Reshaping a Minibinder Against an Actinomycete NAD(P)H-Binding Protein

An arginine stands among the nonpolar side chains of an early helix in the target, an NAD(P)H-binding protein from Actinomycetes, and offers a charge on a largely hydrophobic site. The binder is a minibinder of 67 residues. Every structure here is computed rather than measured, and each effect on binding reflects how a prediction judges the interface.

Target sequence: MRVFLAGATGAIGRRLVPLLTANGHEVIGTTRSPDKGESLRRLGAEPVVMDGLDRGAVLQAVTGAEPDIVIQQQTALSGKLNMRRFDQSFAVTNELRIRGTQYLLEAAIAAGASRLLAQSYTGRPMVWF

Starting binder: RSLTVIEANPPPDDPEVTEGALVPTDDDTYTQLFLRGDEVIERTVPASELQALVDAGLLNIREVPYD

The two are predicted to dock like this:
Amino acid sequence: MRVFLAGATGAIGRRLVPLLTANGHEVIGTTRSPDKGESLRRLGAEPVVMDGLDRGAVLQAVTGAEPDIVIQQQTALSGKLNMRRFDQSFAVTNELRIRGTQYLLEAAIAAGASRLLAQSYTGRPMVWF
Amino acid sequence: RSLTVIEANPPPDDPEVTEGALVPTDDDTYTQLFLRGDEVIERTVPASELQALVDAGLLNIREVPYD
């Protein structure tokens, strides 16, 4: 199947790419960093540079990929060990989990995808679907 | 037509878990990943066990109709 993996270079995304390709899926993986395209290709994904908080870019990237499955793994968190940066990373991660998931949902529908696999955010956020 | 939305919830009893994923890997098998601190933990989950995760509040599954 064709898989659009939003957030392919994070801790989970880096593990998902080889797992998905080993199971016969084609993976289009996103990153916010243009410099990470080569590492995504080494993992087996076709790279796309995308800001997950830019609705137009998300719609264009997902529909252009023509995926069967869309996966939300976008985050700015890399663990809980650095509390000095936690508030900033948590705020960005919350925006990606709320607004970014909404944009991916809209884009998955527009592309005719069959599944969206996402993470819920902490607690009961008011902007859940 | 519909979109199946599967949401993985963080386990409420383990605050070290900050990210997770649940992806289909075989005909009747999912792979579950957790980021716990710096460590990624991987589990195989039979499709027959997904409802138990829903019942435990660890997974939400819903259908979003579209045309």

At the outset, the binder's first strand pairs with the target backbone from Ser114 to Ser120. Its next three strands cover the target helix bearing Ile12, Leu16, Leu19 and that arginine, Arg15. Each trial makes its replacements in the binder and is compared with the current lead, initially the starting design.

The first trial changes asparagine 9 to phenylalanine, glutamate 19 to phenylalanine and proline 24 to alanine. With these, the modelled complex seems far more loosely bound. Binder loop residue 9 still meets target Ser120, but its ring cannot supply the former hydrogen bond. In the binder's second strand, residue 19 leaves target Thr75, residue 24 gives up its light contacts, and Thr25 separates from target Leu19 and Asn23. Any of these losses could contribute.

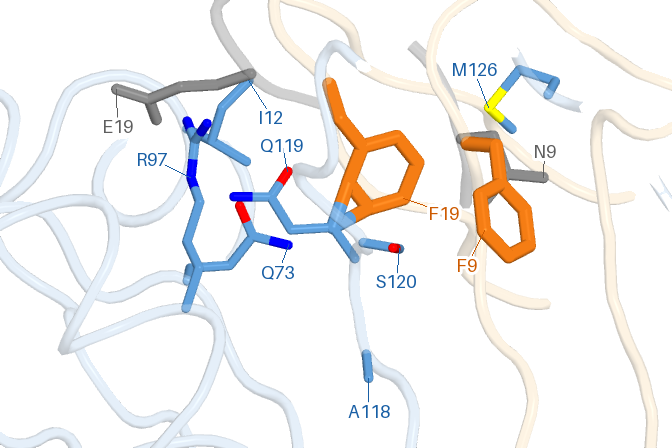
Glutamate 19 to phenylalanine and asparagine 9 to phenylalanine near target Gln119 and Ser120, with old side chains gray, new ones orange and target residues blue. Only one of the repeated predictions is pictured each time, with dashes for its possible hydrogen bonds; the text counts only contacts that most of the models share.

The second trial, threonine 4 to serine with glutamate 42 to methionine, is predicted to give about as good a binder as the current lead. Binder residue 4 bonds to target Ser114 and Leu116 through its backbone, which serine preserves. Residue 42, in the fourth strand, trades a salt bridge with target Arg15 for nonpolar contact with target Leu19, so the bridge appears replaceable.

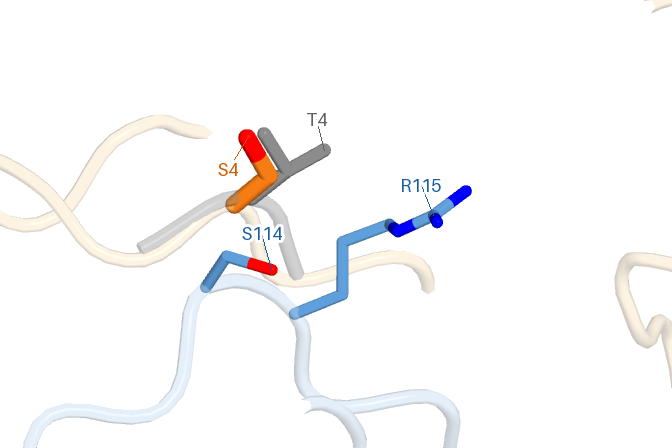
Threonine 4 to serine, beside target Ser114 and Arg115.

Changing proline 15 to isoleucine and leucine 35 to methionine brings neither gain nor loss in predicted binding. Binder loop position 15 makes no lasting contact in either form. In the third strand, methionine covers target Ala11 and Ile12 as leucine does, consistent with their similar size and hydrophobicity.

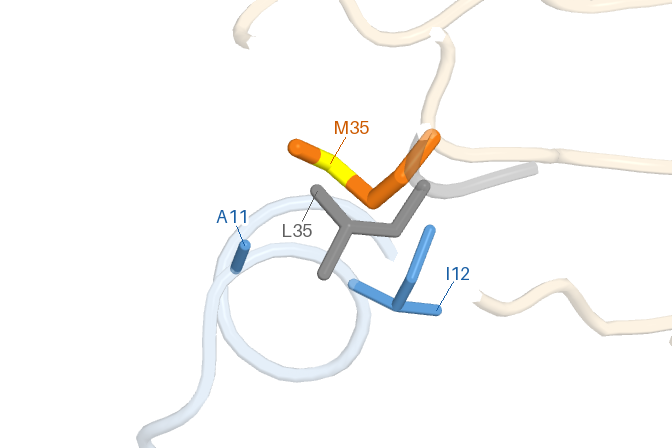
Leucine 35 to methionine, beside target Ala11 and Ile12.

With serine 2 to tyrosine and leucine 3 to alanine, the computed complex seems less tightly bound. Binder residue 2 only grazes the target either way. Binder Leu3, however, nestles against target Ala108 and the stretch from Ala113 to Leu116, whereas alanine scarcely reaches target Ile109 and Ser114. Lost packing on the first strand is the likelier cause, although the replacements are not separated.

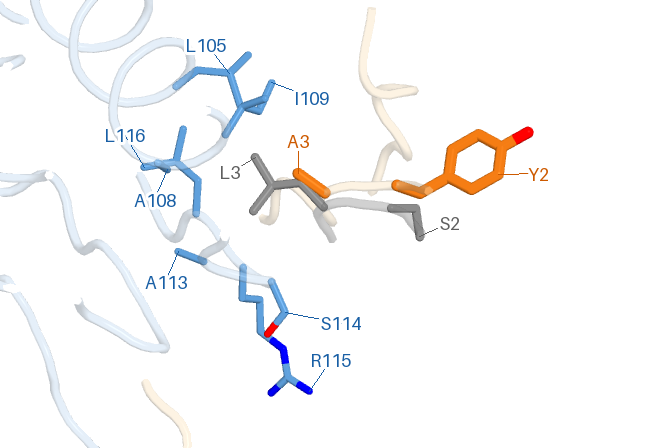
Leucine 3 to alanine and serine 2 to tyrosine, with target Ala108, Ile109 and Ala113 to Leu116.

The fifth trial, leucine 22 to isoleucine with valine 23 to alanine, yields a better predicted binder and becomes the current lead. Both positions lie in the second strand, where residue 22 continues to brush target Leu117. Binder Val23 presses against target Leu16, Leu20, Ile71 and Leu117, which alanine only skims. Binder Pro24 and Tyr30 gain contact with target Leu117, and the backbone of binder Val40 bonds to target Arg15, though some packing is lost elsewhere. A smaller residue 23 may let its neighbours settle closer, but the credit belongs to the pair.

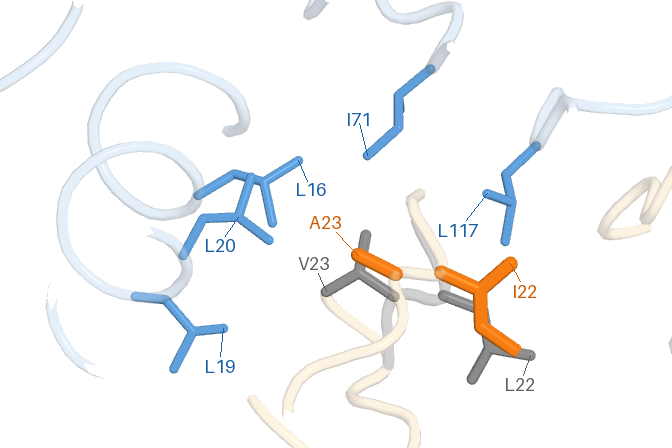
Valine 23 to alanine and leucine 22 to isoleucine, among target Leu16, Leu20, Ile71 and Leu117.

The glycine 20 to alanine variant is kept, since it is predicted to bind better. This second-strand residue makes the same backbone hydrogen bonds to target Gln73 and Gln119 as before, so the contacts do not explain the gain. Alanine is less flexible than glycine and may steady the bonded conformation.

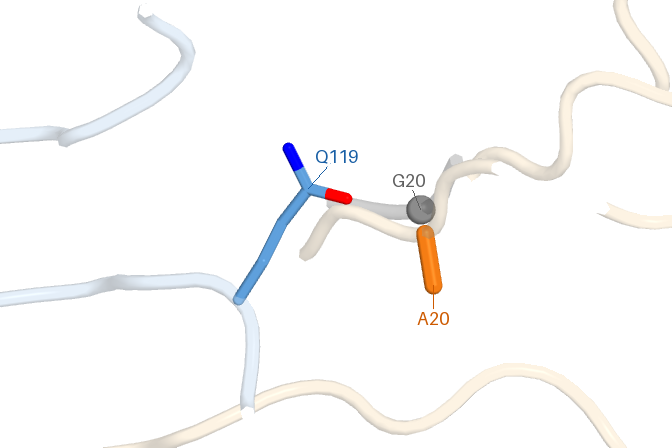
Glycine 20 to alanine, beside target Gln119.

With alanine 52 to aspartate, the modelled complex seems just as tightly bound, and the current lead stands. The position lies in the binder's helix, where neither side chain engages the target.

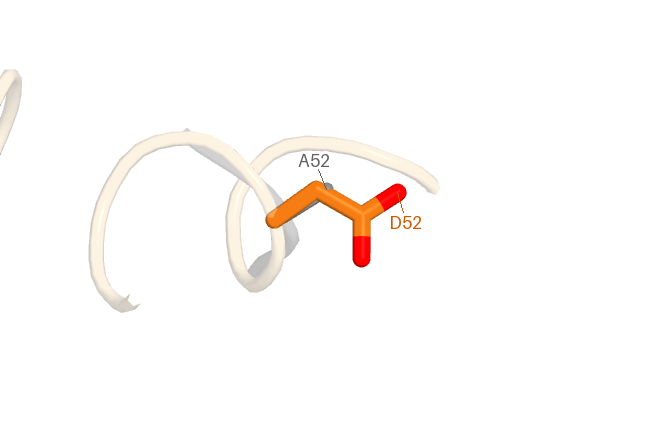
Alanine 52 to aspartate, with no target residue near enough to draw.

The threonine 25 to leucine variant is expected to bind about as well as the current lead. Both versions of this second-strand residue rest against target Leu19 and Asn23 and bond through the backbone to target His25. The threonine hydroxyl therefore appears unnecessary.

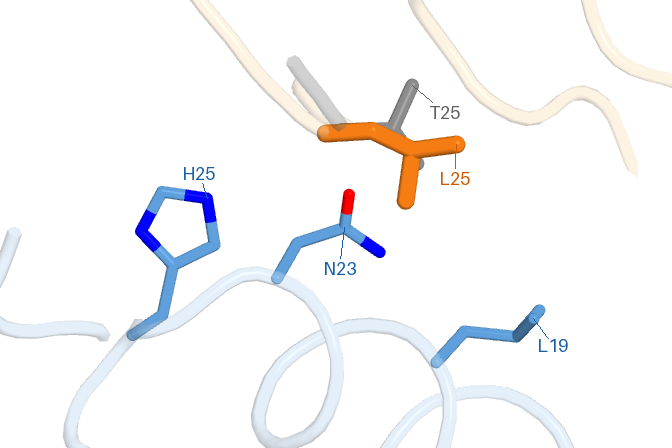
Threonine 25 to leucine, with target Leu19, Asn23 and His25.

Alanine 21 to glycine leaves predicted binding essentially unchanged. Removing this second-strand methyl group reduces contact with target Gln73 to a graze, and binder Ala20 loses its hydrogen bond to target Gln119. Neither interaction seems decisive.

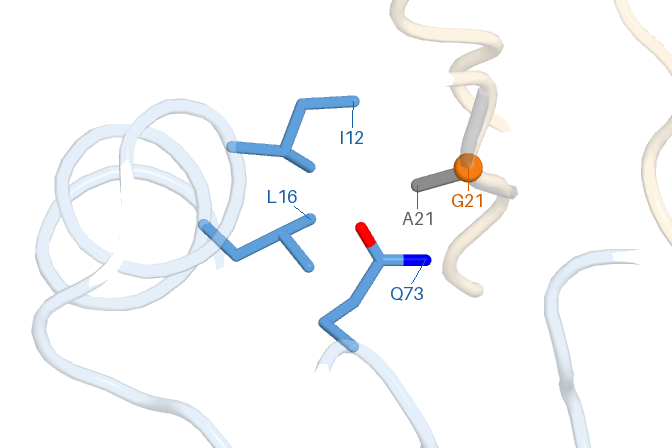
Alanine 21 to glycine, near target Ile12, Leu16 and Gln73.

The tenth trial combines arginine 1 to lysine, alanine 20 to glycine and alanine 23 to phenylalanine, and the computed complex seems much more loosely bound. Binder residue 1 stays at the fringe, by target Gly112, and residue 20 keeps its backbone bonds while undoing an earlier gain. The new ring lies against target Leu16 and Leu20, but binder Thr25 loses its hold on target Leu19 and His25, and binder Tyr30 its hydrogen bond to target Arg115. The ring may wedge the strand away, compounding the return to glycine.

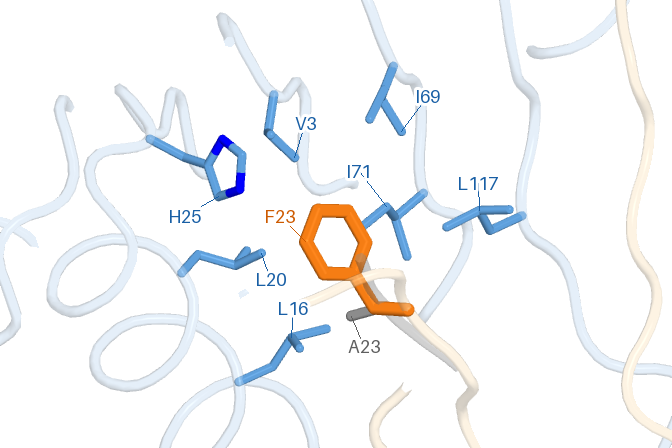
Alanine 23 to phenylalanine, among target Leu16, Leu20, His25 and Ile71.

Alanine 23 to tyrosine with proline 24 to methionine gives a far worse predicted binder than the current lead. Tyrosine reaches target Leu16, Leu19 and Leu20, but methionine lacks the proline's packing against target Ile69 and its backbone bond to target His25. Binder Thr25 also comes away from target Leu19, Asn23 and His25. Both crowding and the loss of proline's rigidity are plausible causes.

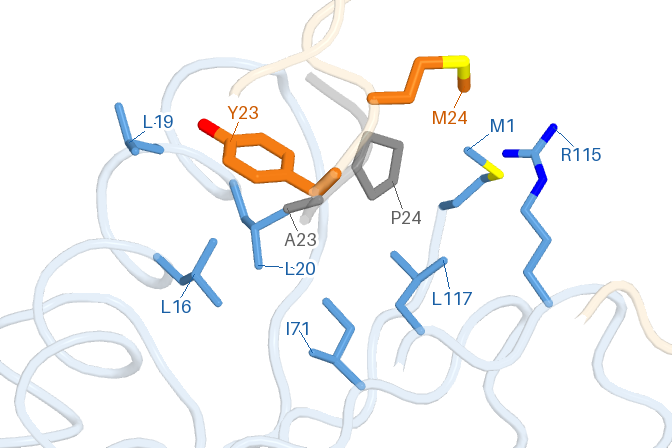
Alanine 23 to tyrosine and proline 24 to methionine, with target Met1, Leu16, Leu19, Leu20 and Arg115.

The variant carrying leucine 3 to isoleucine, valine 40 to isoleucine and arginine 43 to phenylalanine is predicted to bind better and takes over as the current lead. Binder Ile3 shifts from target Ala113 and Leu116 toward the target's helical Leu105 and Ile109. In the fourth strand, the longer Ile40 adds target Ile12 to its contact with target Arg15, while binder residue 43 remains off the interface. Improved hydrophobic fit is a reasonable inference, though no replacement is isolated.

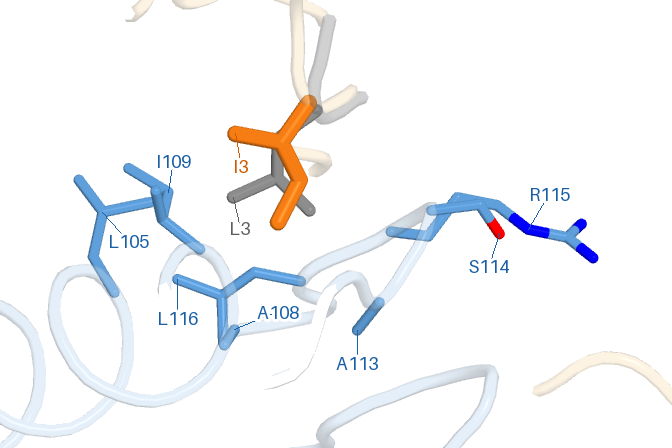
Leucine 3 to isoleucine, with target Leu105, Ala108, Ile109, Ser114 and Arg115.

With threonine 18 to glutamine and isoleucine 22 to tyrosine, the modelled complex seems far less tightly bound. These second-strand positions make only glancing contacts before and after, residue 18 chiefly with target Arg97 and residue 22 with target Leu117. Binder Thr4 loses its packing against target Arg115, but the contacts hardly account for so large a decline.

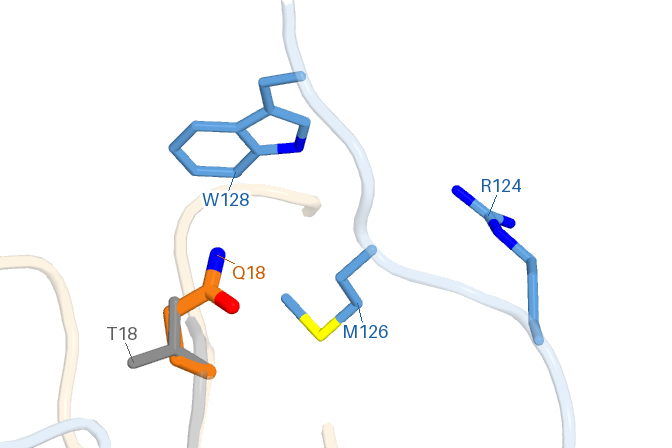
Threonine 18 to glutamine, near target Arg124, Met126 and Trp128.

The glutamine 32 to leucine variant is computed to be about as good a binder as the current lead. Neither side chain at this third-strand position holds a contact with the target. Binder Thr4 again parts from target Arg115, suggesting that this contact matters little.

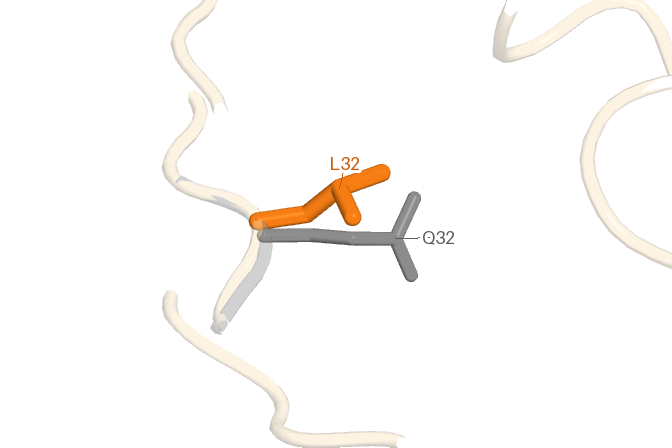
Glutamine 32 to leucine, with no target residue within drawing range.

Threonine 25 to leucine, now paired with serine 48 to aspartate, produces no predicted gain or loss. Leucine again preserves the contacts with target Leu19, Asn23 and His25, and residue 48, in the binder's helix, stays clear of the interface.

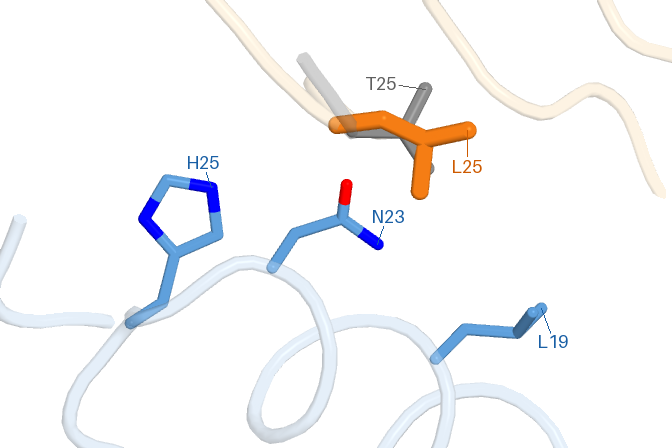
Threonine 25 to leucine, beside target Leu19, Asn23 and His25.

With proline 15 to tryptophan and alanine 23 to phenylalanine, the predicted complex is much looser. Binder residue 15 still finds no partner. Phenylalanine meets target Leu16, Leu19 and Leu20, while binder Thr25 and Thr31 lose target Leu19 and the Thr25 backbone releases target His25. Because binder Ala20 is retained here, the case against bulk at position 23 grows stronger.

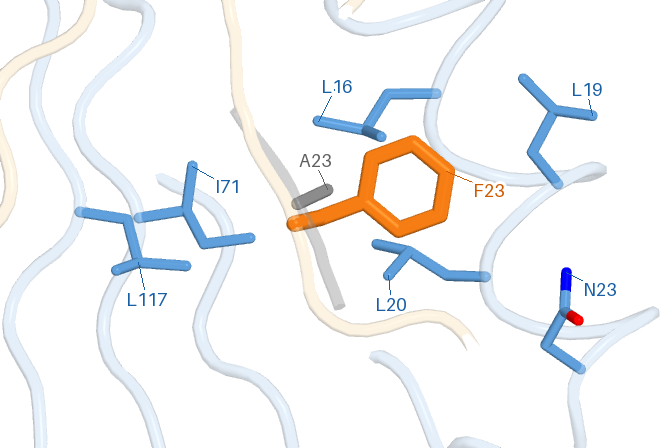
Alanine 23 to phenylalanine, among target Leu16, Leu19, Leu20 and Leu117.

Proline 15 to aspartate with proline 24 to glutamate makes a worse predicted binder than the current lead. The aspartate remains out of contact. The glutamate forms a salt bridge with target Arg115 but forfeits the proline's contacts with target Met1, Ile69 and His25, and binder Thr25 loses its packing against target Leu19 and Asn23. New polar bonds apparently fail to repay the lost fit.

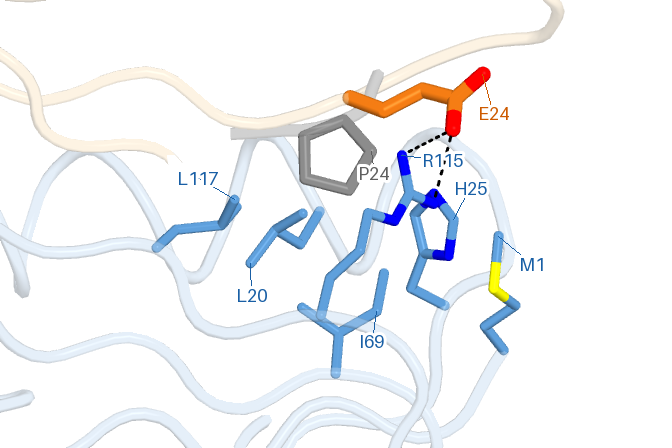
Proline 24 to glutamate, with target Met1, His25, Ile69 and Arg115.

Alanine 21 to glycine, repeated on the current lead, neither helps nor harms predicted binding. Alanine here only brushes target Ile12, Leu16 and Gln73, and glycine still skims Ile12 and Gln73, so there seems little to lose.

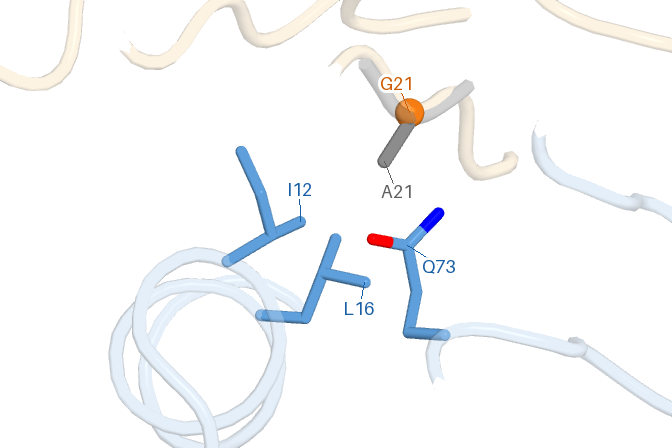
Alanine 21 to glycine, beside target Ile12, Leu16 and Gln73.

The best design overall comes from the twelfth trial. It carries leucine 3 to isoleucine, glycine 20 to alanine, leucine 22 to isoleucine, valine 23 to alanine, valine 40 to isoleucine and arginine 43 to phenylalanine. Its interface is modelled with confidence, and it is predicted to bind far better than the starting design.

Final binder: RSITVIEANPPPDDPEVTEAAIAPTDDDTYTQLFLRGDEIIEFTVPASELQALVDAGLLNIREVPYD

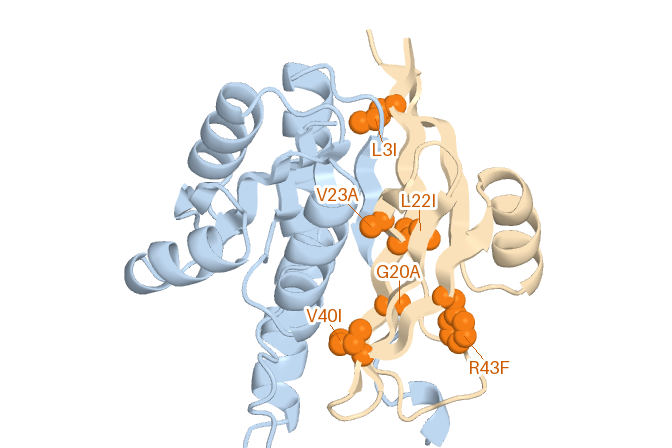
The whole final complex, with the target pale blue, the binder pale orange and side chains that differ from the start as orange spheres.

The predictions favor a binder whose residues 4, 6 and 8 pair with the target backbone from Ser114 to Ser120, anchored by a substantial aliphatic side chain such as isoleucine at position 3. The favored design also keeps the hydrogen bond from binder Asn9 to target Ser120, and lays hydrophobic residues 33, 35 and 40 over the target helix from Ala11 to Leu16. The salt bridge to target Arg15 can give way to nonpolar contact.

In the binder's second strand, the predictions favor alanine at 20, alanine at 23 alongside isoleucine at 22, proline at 24, and either threonine or leucine at 25. They disfavor variants with an aromatic ring at 23, a replaced Pro24, a shortened residue 3, or larger residues at 9 and 19 or at 18 and 22, although each of these comes with other replacements. Changes in the binder's helix make little difference. Above all, this target appears to reward side chains that let the second strand lie close along its length, since added contact at position 23 or 24 repeatedly comes at the expense of its neighbours.